Client: My target is a CsbD family protein from Actinomycetota, and an arginine stands out among the glutamates of its site. How does my nanobody meet it?

Target: MGFTDKAKELANKTADAAQKGAKDARDKGEKLMLQRKLNASAEELGHVVYRQHEGMTGLDDEVNRLVAEMKALQAEIDAIPV

Starting nanobody: DVQLVESGGGLVQPGGSLRLSCAYSGSISGINTVDWYRQAPGKERELVAGIRFGDDPSADSTNYADSVKGRFTISRDSAKNTVYLQMNSLKPEDTAVYYCNAFVRRPDGFRHYWGQGTQVTVSS

In silico complex, binder last:
């Protein structure tokens, strides 16, 4: 193995490591953002259920929408490898 | 923060009508829901009517307590940053201080904001 081949191999490994690190950082940021959205949807659902308990009617569609939103957000979170 | 100011209360005879206004201002882009509550002397505060803001007013969702269905109507005018409670066929049991409440999305979660209230008195 010549000197030029060793230098090329090291440069490629360094570039691959930097690319993976950048991707991992982006994925962690996206996951955090999605978790915040999931938490906000849960808070909104709690408010809707409270209003139902206080005697408001016609809120079932809102409950169903928010549950569906939470399921979709959890699936997006689960799909992120980090 | 969000500021809420109620107005339009007063004295009215049974069977009469009033329109309450809830003017909202401040960091209003996150408003999810505006509710009207009322509290009569010696009673617990009760939820009366609510409006959930859609992307535009045609997508709003309104809900009512059974005791006011068919008599009260909640609506909004987004150009005036105001939610209205039209109260028709008023009864003595509707006498209360009426409060508006905004349920507002913030970066770290939701918050409630309250107005100071407006007195409605239904008496002959």
């Amino acid at each position: 193995m010549g000197f030029t081949d060793k230098a090329k191999e090291l440069a490629n490994k360094t570039a691959d490591a930097a690319q993976k690190g950048a991707k991992d950082a982006r994925d962690k940021g996206e996951k955090l953002m999605l978790q915040r959205k999931l938490n906000a949807s849960a808070e909104e659902l709690g408010h809707v259920v409270y209003r139902q308990h206080e005697g408001m009617t016609g809120l079932d569609d809102e409950v169903n929408r928010l549950v569906a939103e939470m399921k979709a957000l959890q699936a997006e979170i689960d799909a992120i490898p980090v | 923060d969000v500021q809420l100011v109620e107005s339009g209360g007063g004295l009215v005879q049974p069977g009469g009508s009033l329109r309450l206004s809830c003017a909202y201002s401040g960091s209003i882009s996150g408003i999810n829901t505006v509710d009207w509550y009322r509290q009569a002397p010696g009673k617990e505060r009760e939820l009366v009517a609510g409006i959930r803001f859609g992307d535009d007013p045609s997508a709003d969702s309104t809900n009512y307590a059974d005791s006011v269905k068919g008599r009260f109507t909640i609506s909004r005018d987004s150009a005036k940053n105001t939610v209205y409670l039209q109260m028709n066929s008023l009864k003595p049991e509707d006498t209360a201080v009426y409060y508006c409440n905004a349920f507002v999305r913030r970066p770290d979660g939701f918050r409630h904001y309250w107005g100071q209230g407006t007195q409605v008195t239904v008496s002959s």

Consultant: The structures and the effects on binding are all computational predictions, not measurements. That arginine, target Arg51, forms a salt bridge with binder Asp35 in CDR1. Binder Thr33 and Phe103 rest against target His47, while the nanobody's framework meets the target loop around Met56 and Thr57. Every substitution is in the binder, and each variant is compared with the reference, meaning the best design so far.

Client: Is the Phe103Leu + Arg105Pro variant a poorer binder than the starting design?

Consultant: Yes, it is predicted to be far poorer. In CDR3, Phe103 lies against target Glu44 and His47, while Arg105 only grazes the target. The variant has no reliable placement. Losing the ring or constraining the loop with proline could each be responsible.

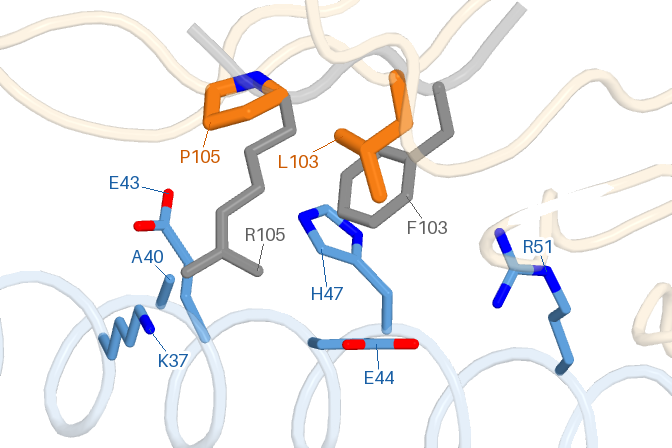
Phe103Leu + Arg105Pro near target Ala40, Glu44 and His47, with old side chains gray, new ones orange and target residues blue. These views use one predicted model apiece and draw its polar contacts as dashes; some don't hold up in repeat predictions, and the text doesn't count them.

Client: True or false: Thr33Ser + Arg52Val + Val104Thr binds less tightly than the reference.

Consultant: True, predicted binding is much weaker, with no dependable pose. Serine removes a methyl group beside target His47, and valine in CDR2 cannot keep Arg52's salt bridge to target Glu62. Val104 has no steady contact to lose. The three effects cannot be separated.

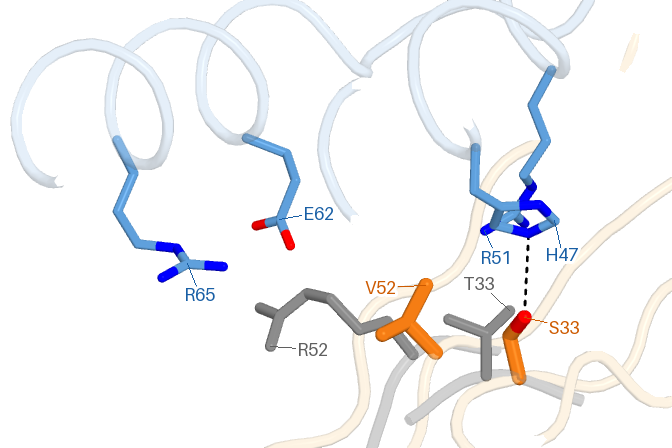
Thr33Ser + Arg52Val with target His47, Arg51 and Glu62.

Client: If Asp35Pro + Gly50Val were made, would binding suffer?

Consultant: Yes, severely, in the prediction, and the docking becomes uncertain. Proline removes the charge that pairs with target Arg51 and may distort the backbone. Valine adds bulk in CDR2, where Gly50 just brushes target Arg51 and Met56.

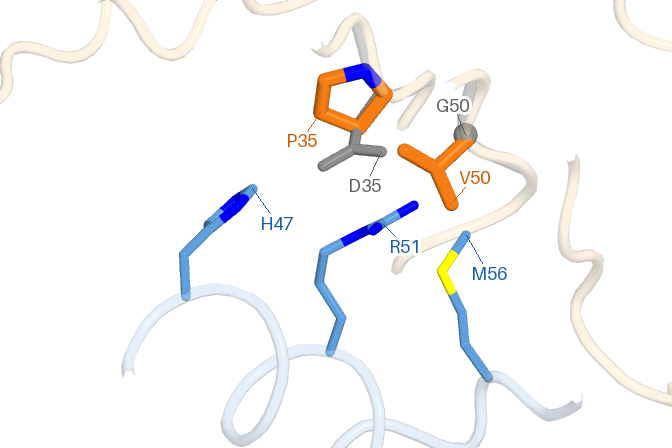
Asp35Pro + Gly50Val laid onto the earlier pose, beside target Arg51 and Met56.

Client: Is Asn32Tyr + Phe110Tyr worth synthesizing for tighter binding?

Consultant: Likely yes: predicted binding improves, and this becomes the reference. In CDR1, Asn32 hydrogen bonds to target Glu44, whereas Tyr32 lies against Glu44 and His47 and hydrogen bonds to target Glu62. In CDR3, Tyr110 keeps phenylalanine's contacts with target Ala40, Glu43 and Glu44 and adds a hydrogen bond to Glu44. Binder Thr33 and Tyr64 also gain hydrogen bonds, to target His47 and the Thr57 backbone respectively. Rings with polar tips seem to suit this acidic surface, though neither substitution is tested alone.

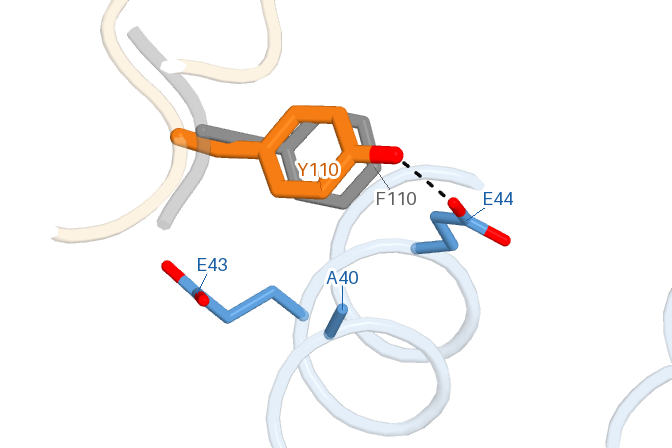
Phe110Tyr with target Ala40, Glu43 and Glu44.

Client: Suppose I introduce Thr33Asn + Phe103Lys. What happens to binding?

Consultant: Computed binding drops sharply, leaving no trustworthy pose. Both original residues touch target His47. Asparagine changes the hydrogen bonding geometry and lysine replaces a flat ring with a flexible, charged chain, so that histidine plausibly loses its support.

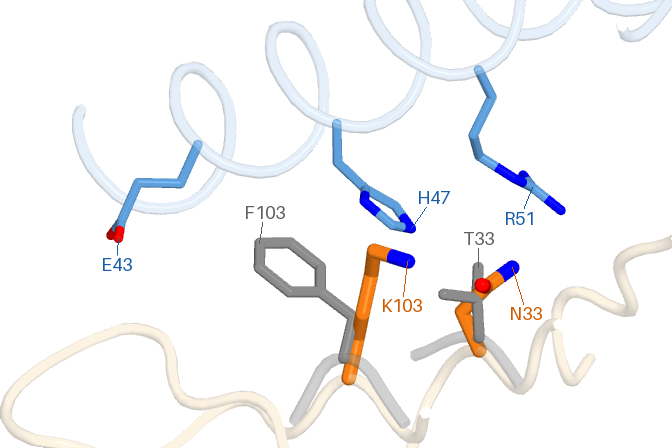
Thr33Asn + Phe103Lys overlaid on the earlier pose, around target His47.

Client: Is Asp35Tyr + Arg105Asn a poorer binder than the reference?

Consultant: Yes, much poorer by prediction, and its placement is unresolved. Tyrosine cannot replace Asp35's salt bridge to target Arg51. Arg105 only skims target Arg36 and Ala40, so the lost bridge is the likelier cause.

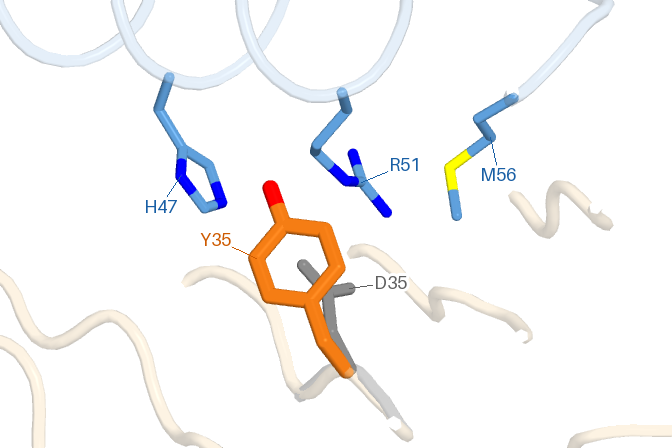
Asp35Tyr superimposed on the earlier pose, near target His47, Arg51 and Met56.

Client: True or false: Asp35Tyr + Gly109Tyr binds less tightly.

Consultant: True, by a wide computed margin, again without a credible pose. Gly109 in CDR3 has only glancing contact with target Glu43. Tyrosine there may hinder the loop, but the recurring loss of Asp35 points toward its salt bridge.

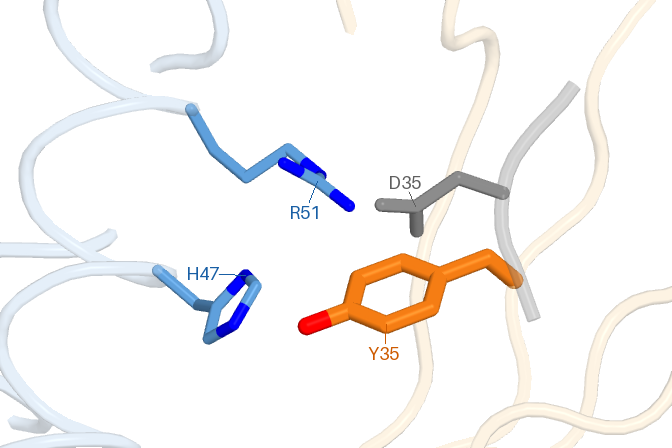
Asp35Tyr beside target His47 and Arg51.

Client: Would binding suffer with Tyr32Phe + Ile51Met?

Consultant: Yes, it is expected to suffer. Phe32 still rests on target Glu44 and His47 and also meets Val48, but it lacks the hydroxyl that bonds to target Glu62. Binder position 51 scarcely reaches the target with either side chain, which suggests that the hydroxyl matters.

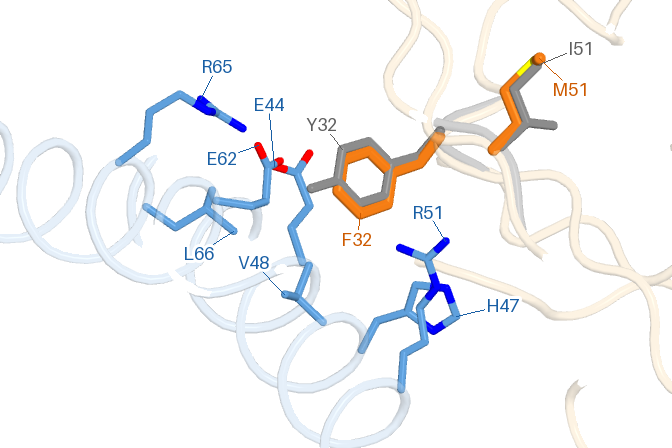
Tyr32Phe + Ile51Met with target Glu44, His47, Arg51 and Glu62.

Client: For tighter binding, is Tyr32Asn + Asp35Ala + Phe103Val worth making?

Consultant: No, it is predicted to bind far worse, with no settled arrangement. It shortens three side chains that engage target Glu62, Arg51 and His47 respectively. Asn32 is compatible with the starting pose, so I suspect the other two more.

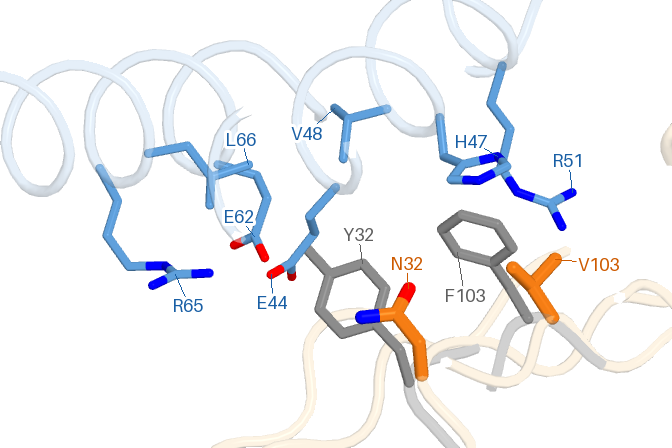
Tyr32Asn + Phe103Val near target Glu44, His47 and Glu62.

Client: What happens if I introduce Gly50Tyr + Phe103Ser?

Consultant: Modelled binding decreases, and the nanobody shifts. The new tyrosine lies against target Arg51, Met56 and Leu59, far more contact than glycine offers, but Ser103 loses the hold on target His47. Binder Thr33 switches its hydrogen bond from target His47 to Arg51, and binder Arg52 gains a salt bridge to target Glu44. Binder Tyr32 loses its packing on Glu44 and its bond to Glu62. The gains apparently fail to cover the losses.

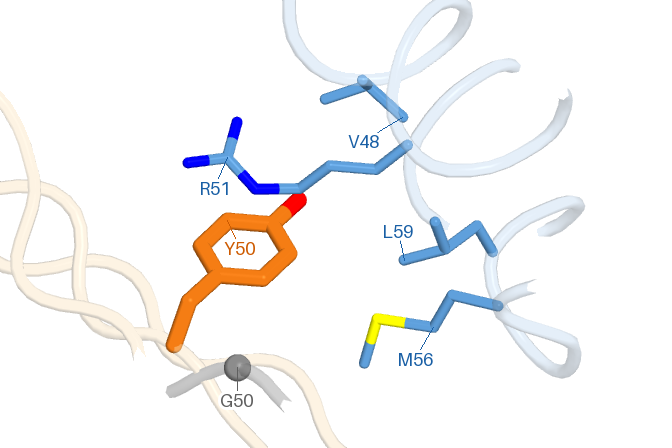
Gly50Tyr with target Arg51, Met56 and Leu59.

Client: Is Tyr32Lys + Gly109Lys a poorer binder?

Consultant: Yes, the predicted loss is large, and no clear pose emerges. Lysines might seem suited to the nearby target glutamates, but charge apparently cannot replace Tyr32's ring and hydroxyl. Losing glycine's flexibility near target Glu43 may also contribute.

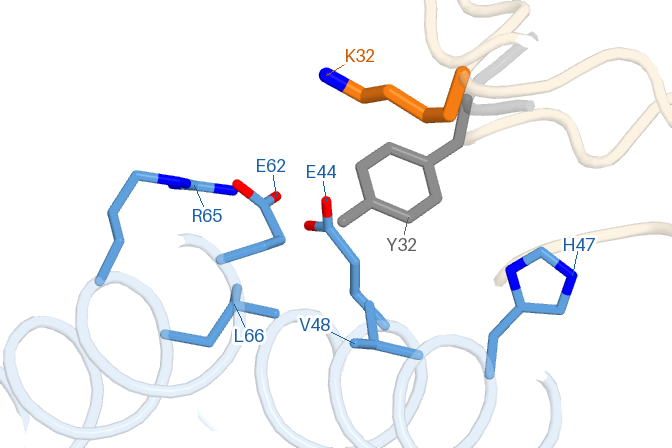
Tyr32Lys among target Glu44, His47 and Glu62.

Client: True or false: Tyr32Arg + Thr33Ile + Tyr110Phe binds less tightly.

Consultant: True, far less tightly in the prediction, with its position in doubt. Each substitution removes a hydroxyl from a residue that hydrogen bonds to the target, at Glu62, His47 and Glu44 respectively. The starting design accommodates Phe110, so the CDR1 pair looks more suspect.

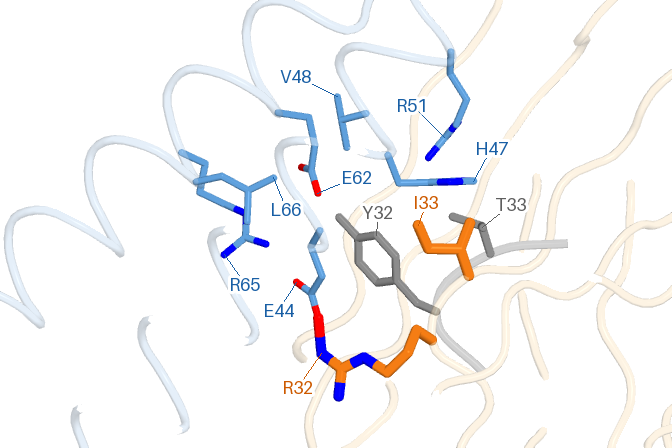
Tyr32Arg + Thr33Ile near target His47, Arg51 and Glu62.

Client: If Tyr32Trp + Gly109Ser were made, would binding suffer?

Consultant: Yes, computed binding suffers greatly. Trp32 covers target Glu44, His47 and Val48 but lacks tyrosine's bond to Glu62, while Ser109 merely brushes target Ala40 and Glu43. This echoes the Phe32 variant, although the contacts do not explain why the loss is so large.

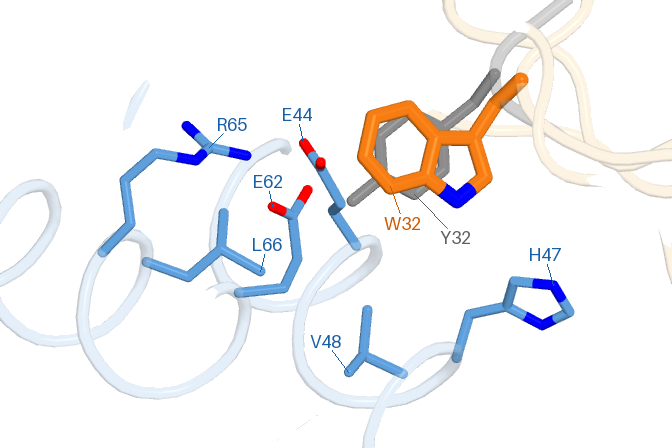
Tyr32Trp with target Glu44, His47, Val48 and Glu62.

Client: Is Arg52Thr + Tyr110His worth synthesizing for a tighter binder?

Consultant: Probably, since it is predicted to bind better, and it becomes the reference. His110 preserves tyrosine's contacts and adds a hydrogen bond to target Glu43, so a compact polar ring may fit well beside these glutamates. Binder Arg105 gains a salt bridge to target Glu44. Thr52 hardly touches the target and gives up arginine's bridge to Glu62, which is evidently dispensable here. Either substitution could drive the gain.

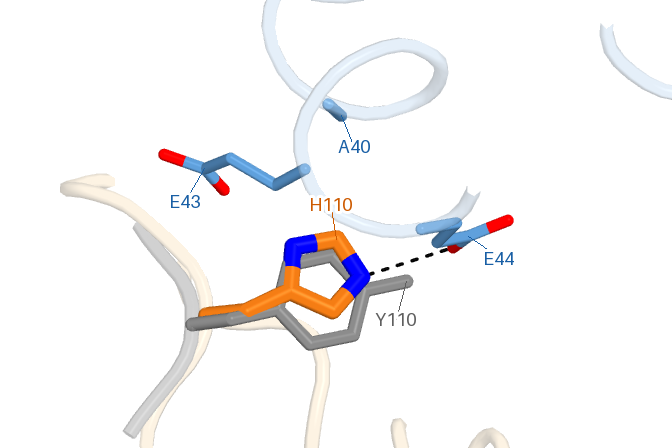
Tyr110His beside target Ala40, Glu43 and Glu44.

Client: Say I introduce Gly54Lys + Arg105Glu + Pro107Ser. What does binding do?

Consultant: Predicted binding increases, making this the reference. Gly54 in CDR2 has no steady contact, but Lys54 forms a salt bridge with target Glu62, despite lying near target Arg65. Glu105 trades the bridge to target Glu44 for a like-charge approach, and position 107 makes no lasting contact before or after. The lysine plausibly helps, but it is not isolated, and the contacts show no benefit from the other two.

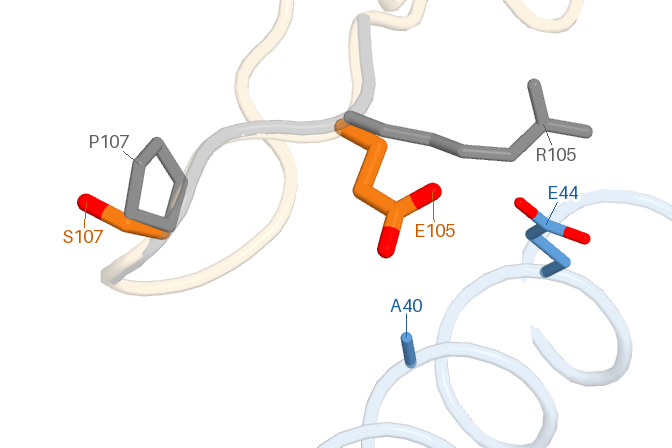
Arg105Glu + Pro107Ser with target Ala40 and Glu44.

Client: Is Gly50Arg + Gly109Gln a poorer binder than that reference?

Consultant: Yes, far poorer as modelled, and it cannot be placed with confidence. Arginine brings positive charge to where Gly50 grazes target Arg51, which could cause repulsion. Glutamine may also restrict the binder loop beside target Glu43.

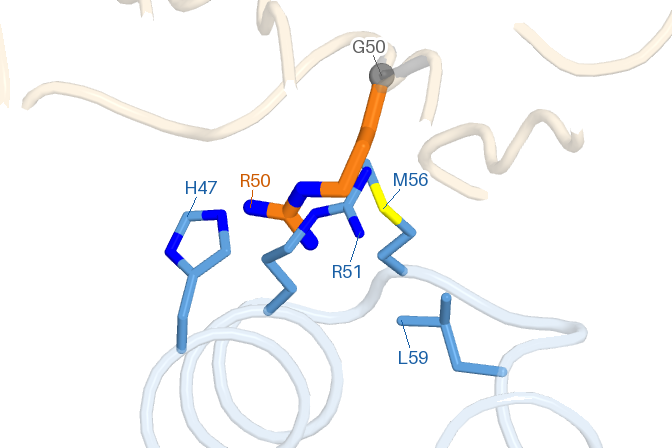
Gly50Arg laid onto the earlier pose, near target Arg51, Met56 and Leu59.

Client: True or false: Gly50Ala + Ile51Val + Phe103Val binds less tightly.

Consultant: True, expected binding falls steeply, with no convincing pose. Binder Gly50 and Ile51 touch the target only lightly, whereas Phe103 rests against target Glu43 and His47. Losing that ring is the simplest explanation, though the CDR2 substitutions could alter the nanobody's own packing.

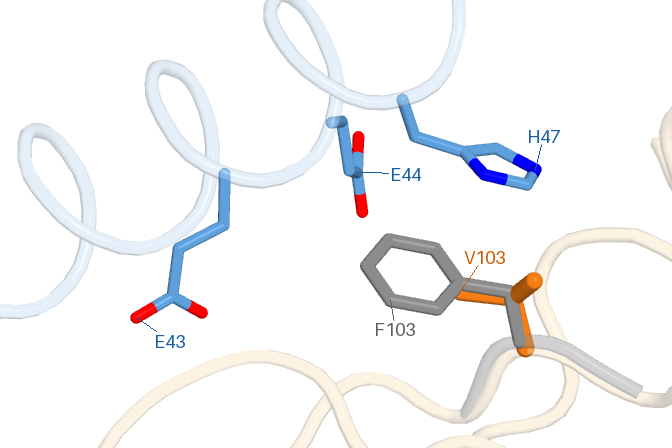
Phe103Val overlaid on the earlier pose, beside target Glu43, Glu44 and His47.

Client: Which design is best overall?

Consultant: The one carrying Asn32Tyr + Arg52Thr + Gly54Lys + Arg105Glu + Pro107Ser + Phe110His. It is predicted to bind far better than the start, with a confidently modelled interface.

Final nanobody: DVQLVESGGGLVQPGGSLRLSCAYSGSISGIYTVDWYRQAPGKERELVAGITFKDDPSADSTNYADSVKGRFTISRDSAKNTVYLQMNSLKPEDTAVYYCNAFVERSDGHRHYWGQGTQVTVSS

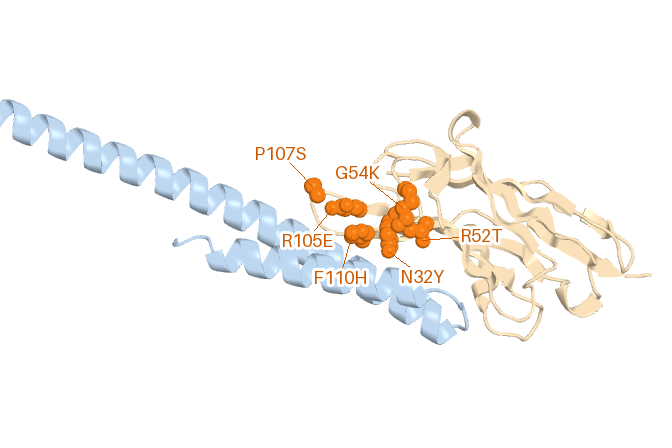
The whole final complex, with the target pale blue, the binder pale orange and side chains that differ from the start as orange spheres.

Client: What does this target want from a binder?

Consultant: The predictions favor rings that can also hydrogen bond along its acidic helices: binder Tyr32 reaching target Glu62, and binder His110 against target Glu43 and Glu44. They favor keeping binder Asp35 as the acidic partner of target Arg51, with Thr33's small polar side chain and Phe103's ring around target His47. Binder Lys54 offers a positive charge to target Glu62. Framework residues Leu47, Asn63, Tyr64 and Lys69 hold the target's loop region through packing and hydrogen bonds, though no variant tests them.

The predictions disfavor removing the binder's acid at 35 or ring at 103, and replacing Thr33 or Tyr32, even with another aromatic at 32. Variants replacing binder Gly50 or Gly109 also all fare worse. Because the substitutions always come in groups, each of these preferences remains an inference.